Researcher: The target is a response regulator receiver from Alphaproteobacteria, possibly one domain of a larger protein, and the binder is a nanobody.

Target sequence: MPKKVMIVEDNELNMKLFRDLVEVSGYETVLTRSGLNVLELAREHKPNLILMDIQLPEISGLDITKQLKADRSLCSIPVIAVTAFAMKGDEEQMRQGGCEDYMSKPISITHFTSIIKRFLE

Starting nanobody: QVQLVESGGGLVQAGGSLRLSCAASGRTLFLKTMGWFRQAPGKEREIVGAISLGDGETYYADSVRGRVTISRDYAQNTVYLQMNSLKPEDTAVYYCAANNFGDLYWMRREGMIRYWGQGTQVTVSS

Backbone model:
Amino acid sequence: MPKKVMIVEDNELNMKLFRDLVEVSGYETVLTRSGLNVLELAREHKPNLILMDIQLPEISGLDITKQLKADRSLCSIPVIAVTAFAMKGDEEQMRQGGCEDYMSKPISITHFTSIIKRFLE
Amino acid sequence: QVQLVESGGGLVQAGGSLRLSCAASGRTLFLKTMGWFRQAPGKEREIVGAISLGDGETYYADSVRGRVTISRDYAQNTVYLQMNSLKPEDTAVYYCAANNFGDLYWMRREGMIRYWGQGTQVTVSS
Repeated sequence: MPKKVMIVEDNELNMKLFRDLVEVSGYETVLTRSGLNVLELAREHKPNLILMDIQLPEISGLDITKQLKADRSLCSIPVIAVTAFAMKGDEEQMRQGGCEDYMSKPISITHFTSIIKRFLE
Repeated sequence: QVQLVESGGGLVQAGGSLRLSCAASGRTLFLKTMGWFRQAPGKEREIVGAISLGDGETYYADSVRGRVTISRDYAQNTVYLQMNSLKPEDTAVYYCAANNFGDLYWMRREGMIRYWGQGTQVTVSS
């Protein structure tokens, strides 16, 4: 089975971009525009990587990540933060929240591809 | 999906006090932090202080430390800014802000603020 990448992103244009890049790279996708069902979807689909938009409308992507890392069955799934802001202190806050790495918007295709391959291959 | 409404602004003499309030309505269940920013004429908007809606932890900017207190009404998702010993330098538009991040660090990152109020004018006369 191809590796699976879950994409948590509420913006439709960003979601399309991320999905296209993941699928062109040869991986399957699990998509959600809401943070509220991430744990349920992760249990059901068992993704190998989660791309997590930090700014979601209801529950923050950092709080979701903390929930994932507190769950024994899900804590091994690497989480990559996707954020519009990547100031020096922001990276440390994301790492303390459980994120394995981050990507800043606007997304570089080369950088995006490099990061997802590092965690999947 | 969250509206923030400020009230309590106005004209006050130097040395006086003023209490601002901010009522949050709408889909407020996920709000974790709230706070206050201000923007003086010709200046960048700056944080005044913030409070965690979970445990009540507070942060205050150095420029107002000791002169302001942020408190909340647990029943109403309302946050207050009590300002004392006001100076003409405190003249600004004061904005309520709210976020769904629990750590107050993110309230100090203006670009990460999820919800803003319309602002209320505070004018301190000399």

Which site are we discussing?

Modeller: It spans the target's loop from I54 to S60, helix residues L62, D63 and K66, strand residue T83, loop residues F85 and M87, and helix residues G89, D90 and Q93. Numbering is sequential along each chain, with no antibody scheme. All structures and binding effects here are computed, not measured.

Researcher: How does binding shift, if at all, with M to F at position 112, in the binder's CDR3?

Modeller: It is predicted to shift upward. The starting nanobody has no reliable placement on the target, whereas this candidate settles with F112 against the target's I54 and Q55. A rigid aromatic ring may fit that surface better than flexible methionine. This candidate becomes the reference, the best design so far, on which further edits are made and judged.

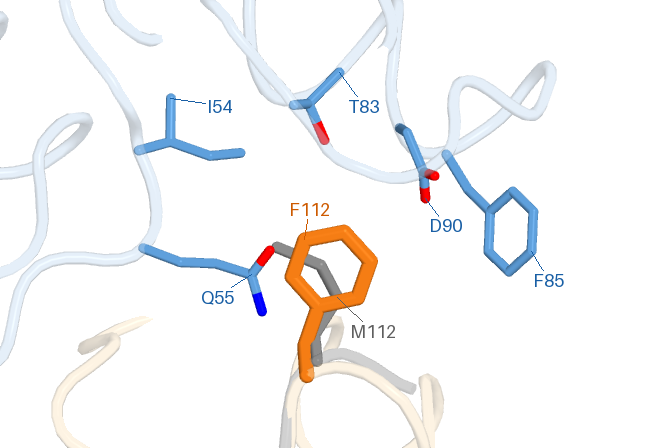
M to F at position 112, with the old side chain gray, the new one orange, and target residues including I54 and Q55 blue. The close-ups each come from a single predicted structure, whose polar contacts are dashed; some don't hold up in repeat predictions, and the text doesn't count them.

Researcher: After N to F at position 100 and F to N at position 112, both in CDR3, does binding go down?

Modeller: Yes, predicted binding goes down sharply. In the reference, N100 hydrogen-bonds to the target's backbone at L56, P57 and E58. Phenylalanine's side chain cannot make those bonds, and the other edit removes the ring at 112. No dependable pose remains, and either loss could be responsible.

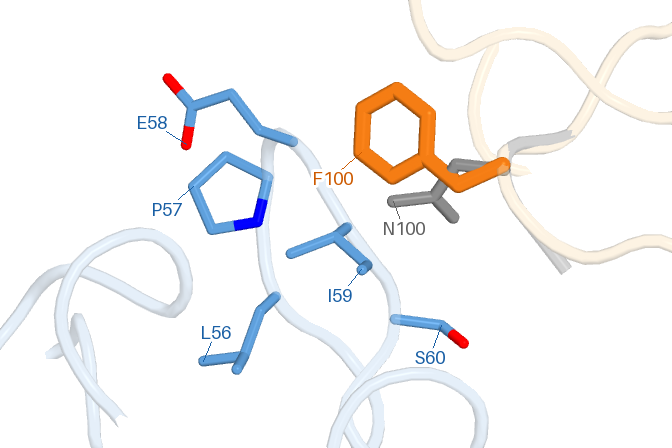
N to F at position 100, overlaid on the reference pose beside target residues L56 to S60.

Researcher: If CDR3 carried F to W at position 101 and Y to K at position 115, would binding get stronger?

Modeller: No, it is expected to weaken greatly. The binder's F101 rests against the target's I54, Q55, S60 and L62, while its Y115 only grazes target P57. The candidate cannot be placed with confidence. Tryptophan may be too bulky for that niche, but its effect cannot be separated from the lysine's.

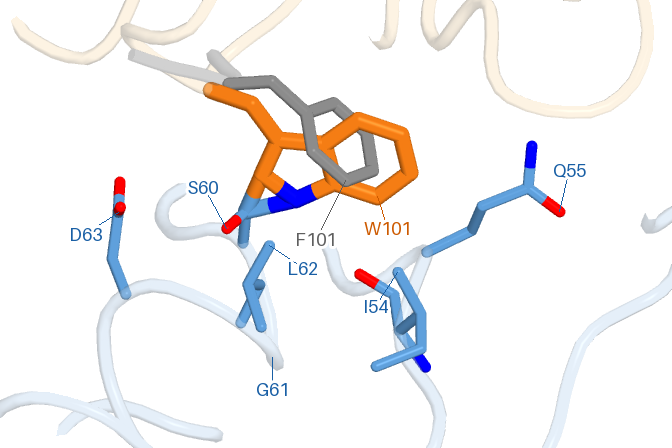
F to W at position 101, among target residues including I54, Q55, S60 and L62.

Researcher: Would R to K at position 27 in CDR1, with W to L at position 106 in CDR3, make binding worse or better?

Modeller: Far worse, in the prediction. The reference's R27 forms a salt bridge with target E58, and its W106 lies against the target's I54, L62, D90 and Q93. With both edits there is no convincing pose. Leucine probably cannot cover as much surface as tryptophan, though this pair alone cannot assign the blame.

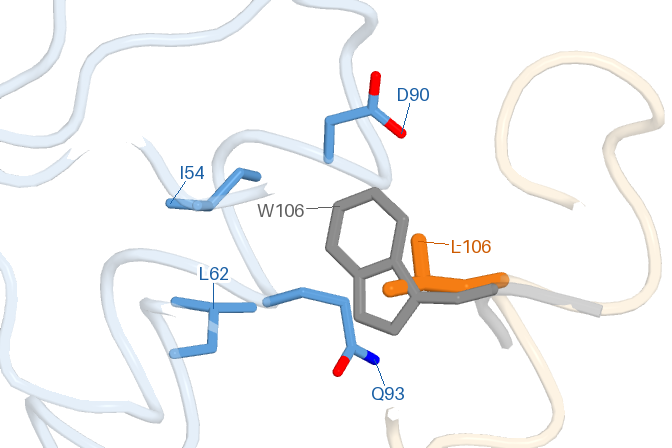
W to L at position 106, overlaid on the reference pose with target I54, L62, D90 and Q93.

Researcher: In what direction, if any, would F to Y at position 112 move binding?

Modeller: Predicted binding stays about where it is. Tyrosine keeps the contact with target Q55, gives up I54, and hydrogen-bonds to the target's T83 and the backbone of F85. The new bonds may only repay the lost packing and the cost of taking a hydroxyl out of water. The reference keeps F112.

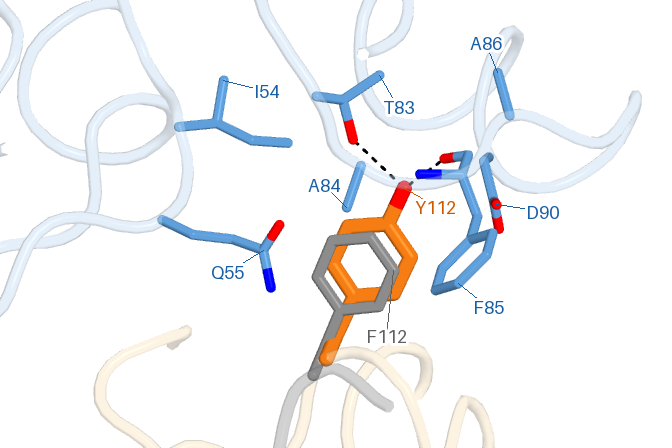
F to Y at position 112, near target residues including I54, Q55, T83 and F85.

Researcher: How does binding shift with R to L at position 109, in CDR3?

Modeller: It shifts steeply downward in the prediction. The binder's R109 lies against the target's M87 and D90 and forms a salt bridge with D90. Leucine offers nonpolar surface but has neither the charge nor the reach, which may be why this candidate finds no reliable placement.

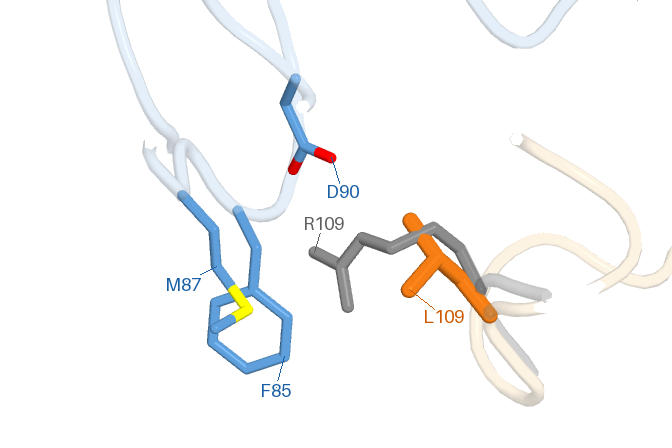
R to L at position 109, overlaid on the reference pose with target F85, M87 and D90.

Researcher: After G to S at position 102, in CDR3, does binding go down?

Modeller: No, predicted binding goes up, and by a lot. Glycine scarcely meets the target's D63, whereas serine hydrogen-bonds to it through both backbone and side chain. The binder's F30 also gains contact with target I59. A small hydrogen-bond donor seems well suited to this carboxylate, and serine may also steady the loop. The reference now carries S102 and F112.

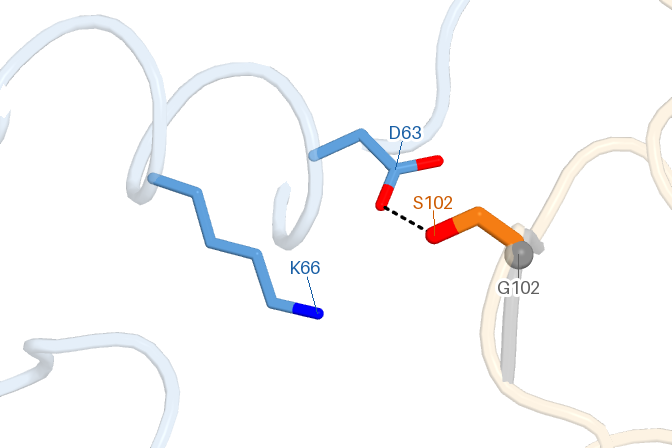
G to S at position 102, beside target D63 and K66.

Researcher: If CDR3 carried N to K at position 100 and Y to P at position 105, would binding get stronger?

Modeller: No, it is predicted to weaken severely, with no trustworthy pose. Lysine is a poor substitute for the short amide of binder N100 along the target's backbone. The binder's Y105 sits against target G89, D90 and Q93 and hydrogen-bonds to D90's side chain and backbone. Proline lacks its aromatic ring and hydroxyl and could distort the loop. Either edit might be enough.

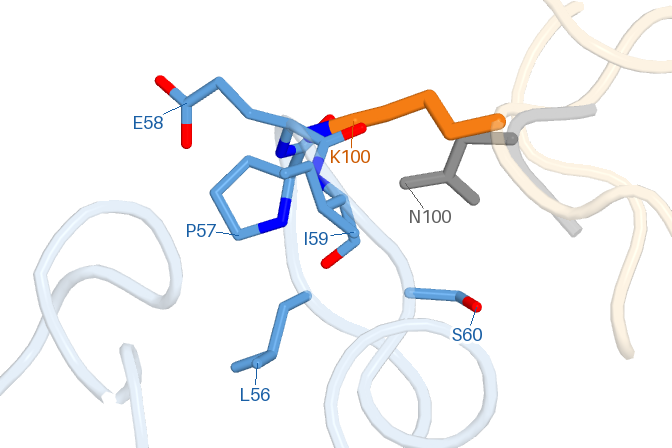
N to K at position 100, overlaid on the reference pose beside target residues L56 to S60.

Researcher: Would S to F at position 102 make binding worse or better?

Modeller: Much worse, as modelled. Serine's two hydrogen bonds to target D63 give way to a candidate with no settled pose. Phenylalanine has no hydroxyl, and its large nonpolar ring probably fits badly beside the target's charged D63 and K66.

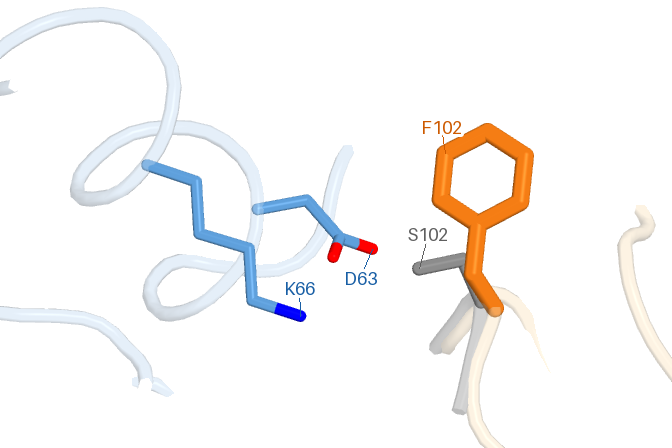
S to F at position 102, beside target D63 and K66.

Researcher: In what direction would Y to S at position 105 move binding?

Modeller: Far downward, by prediction, and the binder can no longer be placed reliably. Serine keeps a hydroxyl, but is probably too short to reach target D90 as tyrosine does or to cover G89 and Q93. This single edit shows that the binder's Y105 matters in its own right.

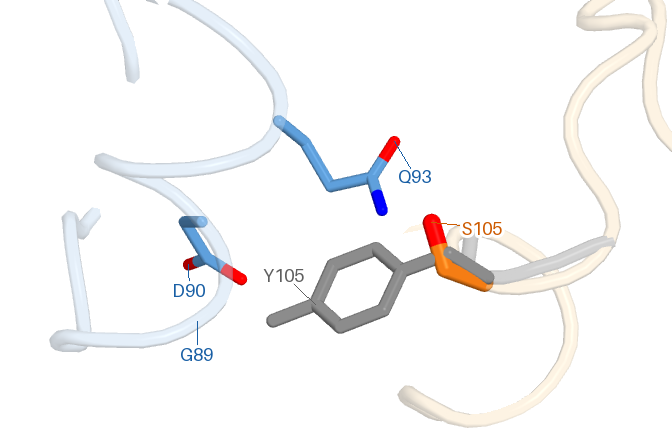
Y to S at position 105, overlaid on the reference pose with target G89, D90 and Q93.

Researcher: How does binding shift, if at all, with S to D at position 102?

Modeller: Computed binding shifts strongly downward. Aspartate gains a salt bridge with target K66, but puts a negative charge next to target D63, serine's former partner. The binder's F30 also loses contact with target I59, and its N100 and R114 lose hydrogen bonds to the backbone of target P57. Repulsion apparently outweighs the new bridge and unsettles the neighbouring contacts.

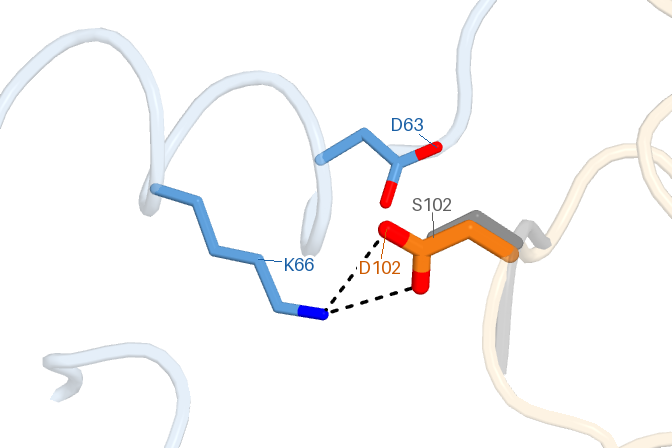
S to D at position 102, beside target D63 and K66.

Researcher: After R to K at position 27 alone, does binding go down?

Modeller: No, it is predicted to stay roughly level. Arginine's salt bridge with target E58 disappears and lysine makes no lasting contact, so that bridge seems dispensable. This points to W to L at position 106 as the harmful half of the earlier pair, although the reference has since gained S102. The reference keeps R27.

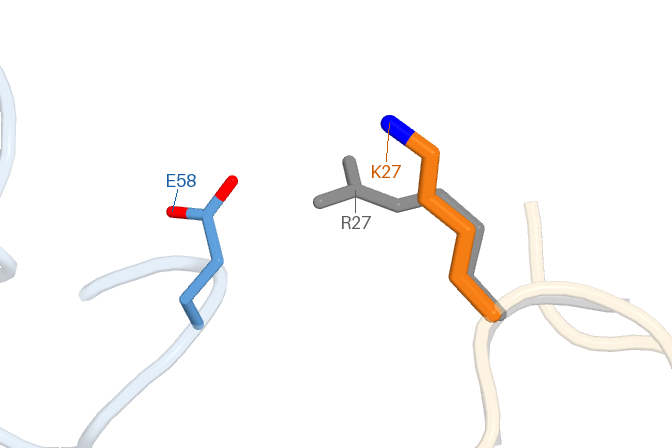
R to K at position 27, with target E58.

Researcher: If CDR1 carried F to Y at position 30 and K to P at position 32, would binding get stronger?

Modeller: Yes, it is expected to get stronger. The binder's F30 contacts target L36, E58 and I59; tyrosine keeps only I59 of these but adds a hydrogen bond to target D63. Position 32 just brushes D63 before and after, though proline may stiffen CDR1. The binder's N100 gains packing with target I59 and backbone hydrogen bonds with S60. Meanwhile, binder R27 loses its bridge to target E58, binder F101 its packing with Q55, and binder R114 its packing with P57. Neither edit can be credited alone, and both enter the reference.

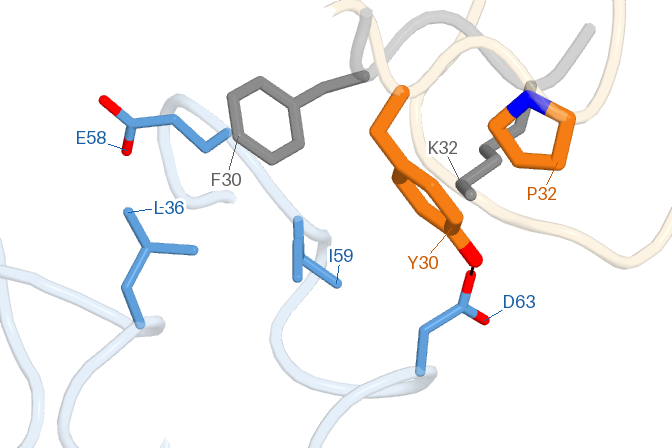
F to Y at position 30 and K to P at position 32, with target L36, E58, I59 and D63.

Researcher: Would R to N at position 109 make binding worse or better?

Modeller: Far worse, according to the prediction. Asparagine loses arginine's packing and salt bridge with target D90 and hardly reaches M87. The binder's W106 picks up target M94, while its Y105 loses target G89. A short, neutral side chain apparently cannot stand in for arginine, even when polar.

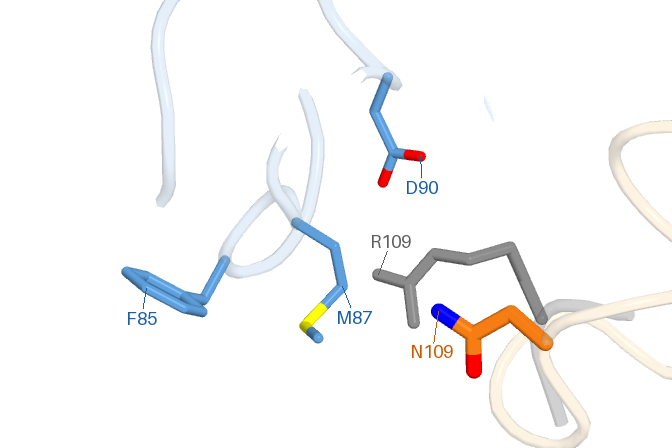
R to N at position 109, with target F85, M87 and D90.

Researcher: In what direction would R to T at position 109 move binding?

Modeller: Sharply downward, as computed. Arginine's contacts with target M87 and D90 give way to no dependable pose. Threonine, like leucine and asparagine, is both shorter and uncharged, so length, charge or both may be what matters. R109 stays.

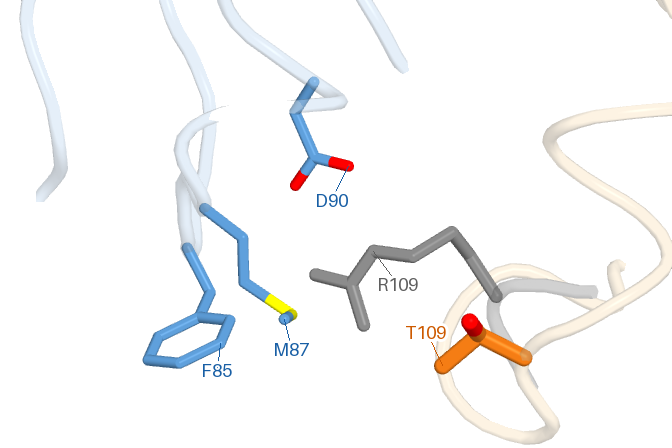
R to T at position 109, overlaid on the reference pose with target F85, M87 and D90.

Researcher: Which design is best overall?

Modeller: The one with F to Y at position 30, K to P at position 32, G to S at position 102 and M to F at position 112. It is predicted to bind far better than the start, with a confidently modelled interface.

Final sequence: QVQLVESGGGLVQAGGSLRLSCAASGRTLYLPTMGWFRQAPGKEREIVGAISLGDGETYYADSVRGRVTISRDYAQNTVYLQMNSLKPEDTAVYYCAANNFSDLYWMRREGFIRYWGQGTQVTVSS

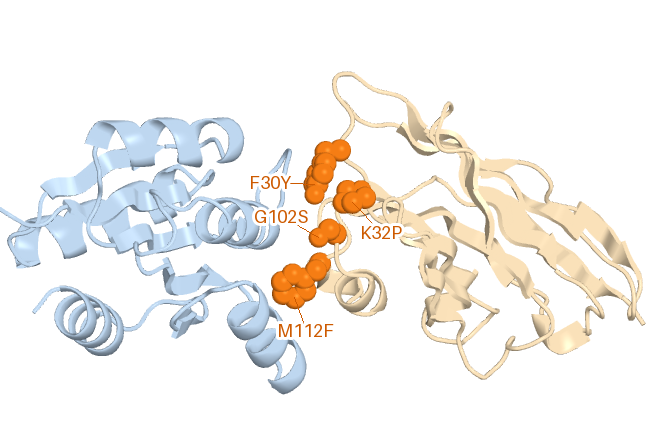
The whole final complex, with the target pale blue, the binder pale orange, and side chains that differ from the start as orange spheres.

Researcher: What does this target want from a binder?

Modeller: The predictions favor an interface carried mainly by CDR3. Along the target's I54 to S60 loop, they favor the binder's N100 for hydrogen bonds to the backbone, F101 for packing, and phenylalanine or tyrosine at 112. At target D63, they favor a small neutral donor, binder S102, with a further bond from Y30, tested only alongside P32. Around target D90, they favor the binder's large aromatics Y105 and W106 and its long, positive R109.

They disfavor a bulky or negative residue at binder position 102, a small one at 105, and shorter neutral ones at 109. The case for keeping N100, F101 and W106 is less direct, resting on their contacts and on paired edits.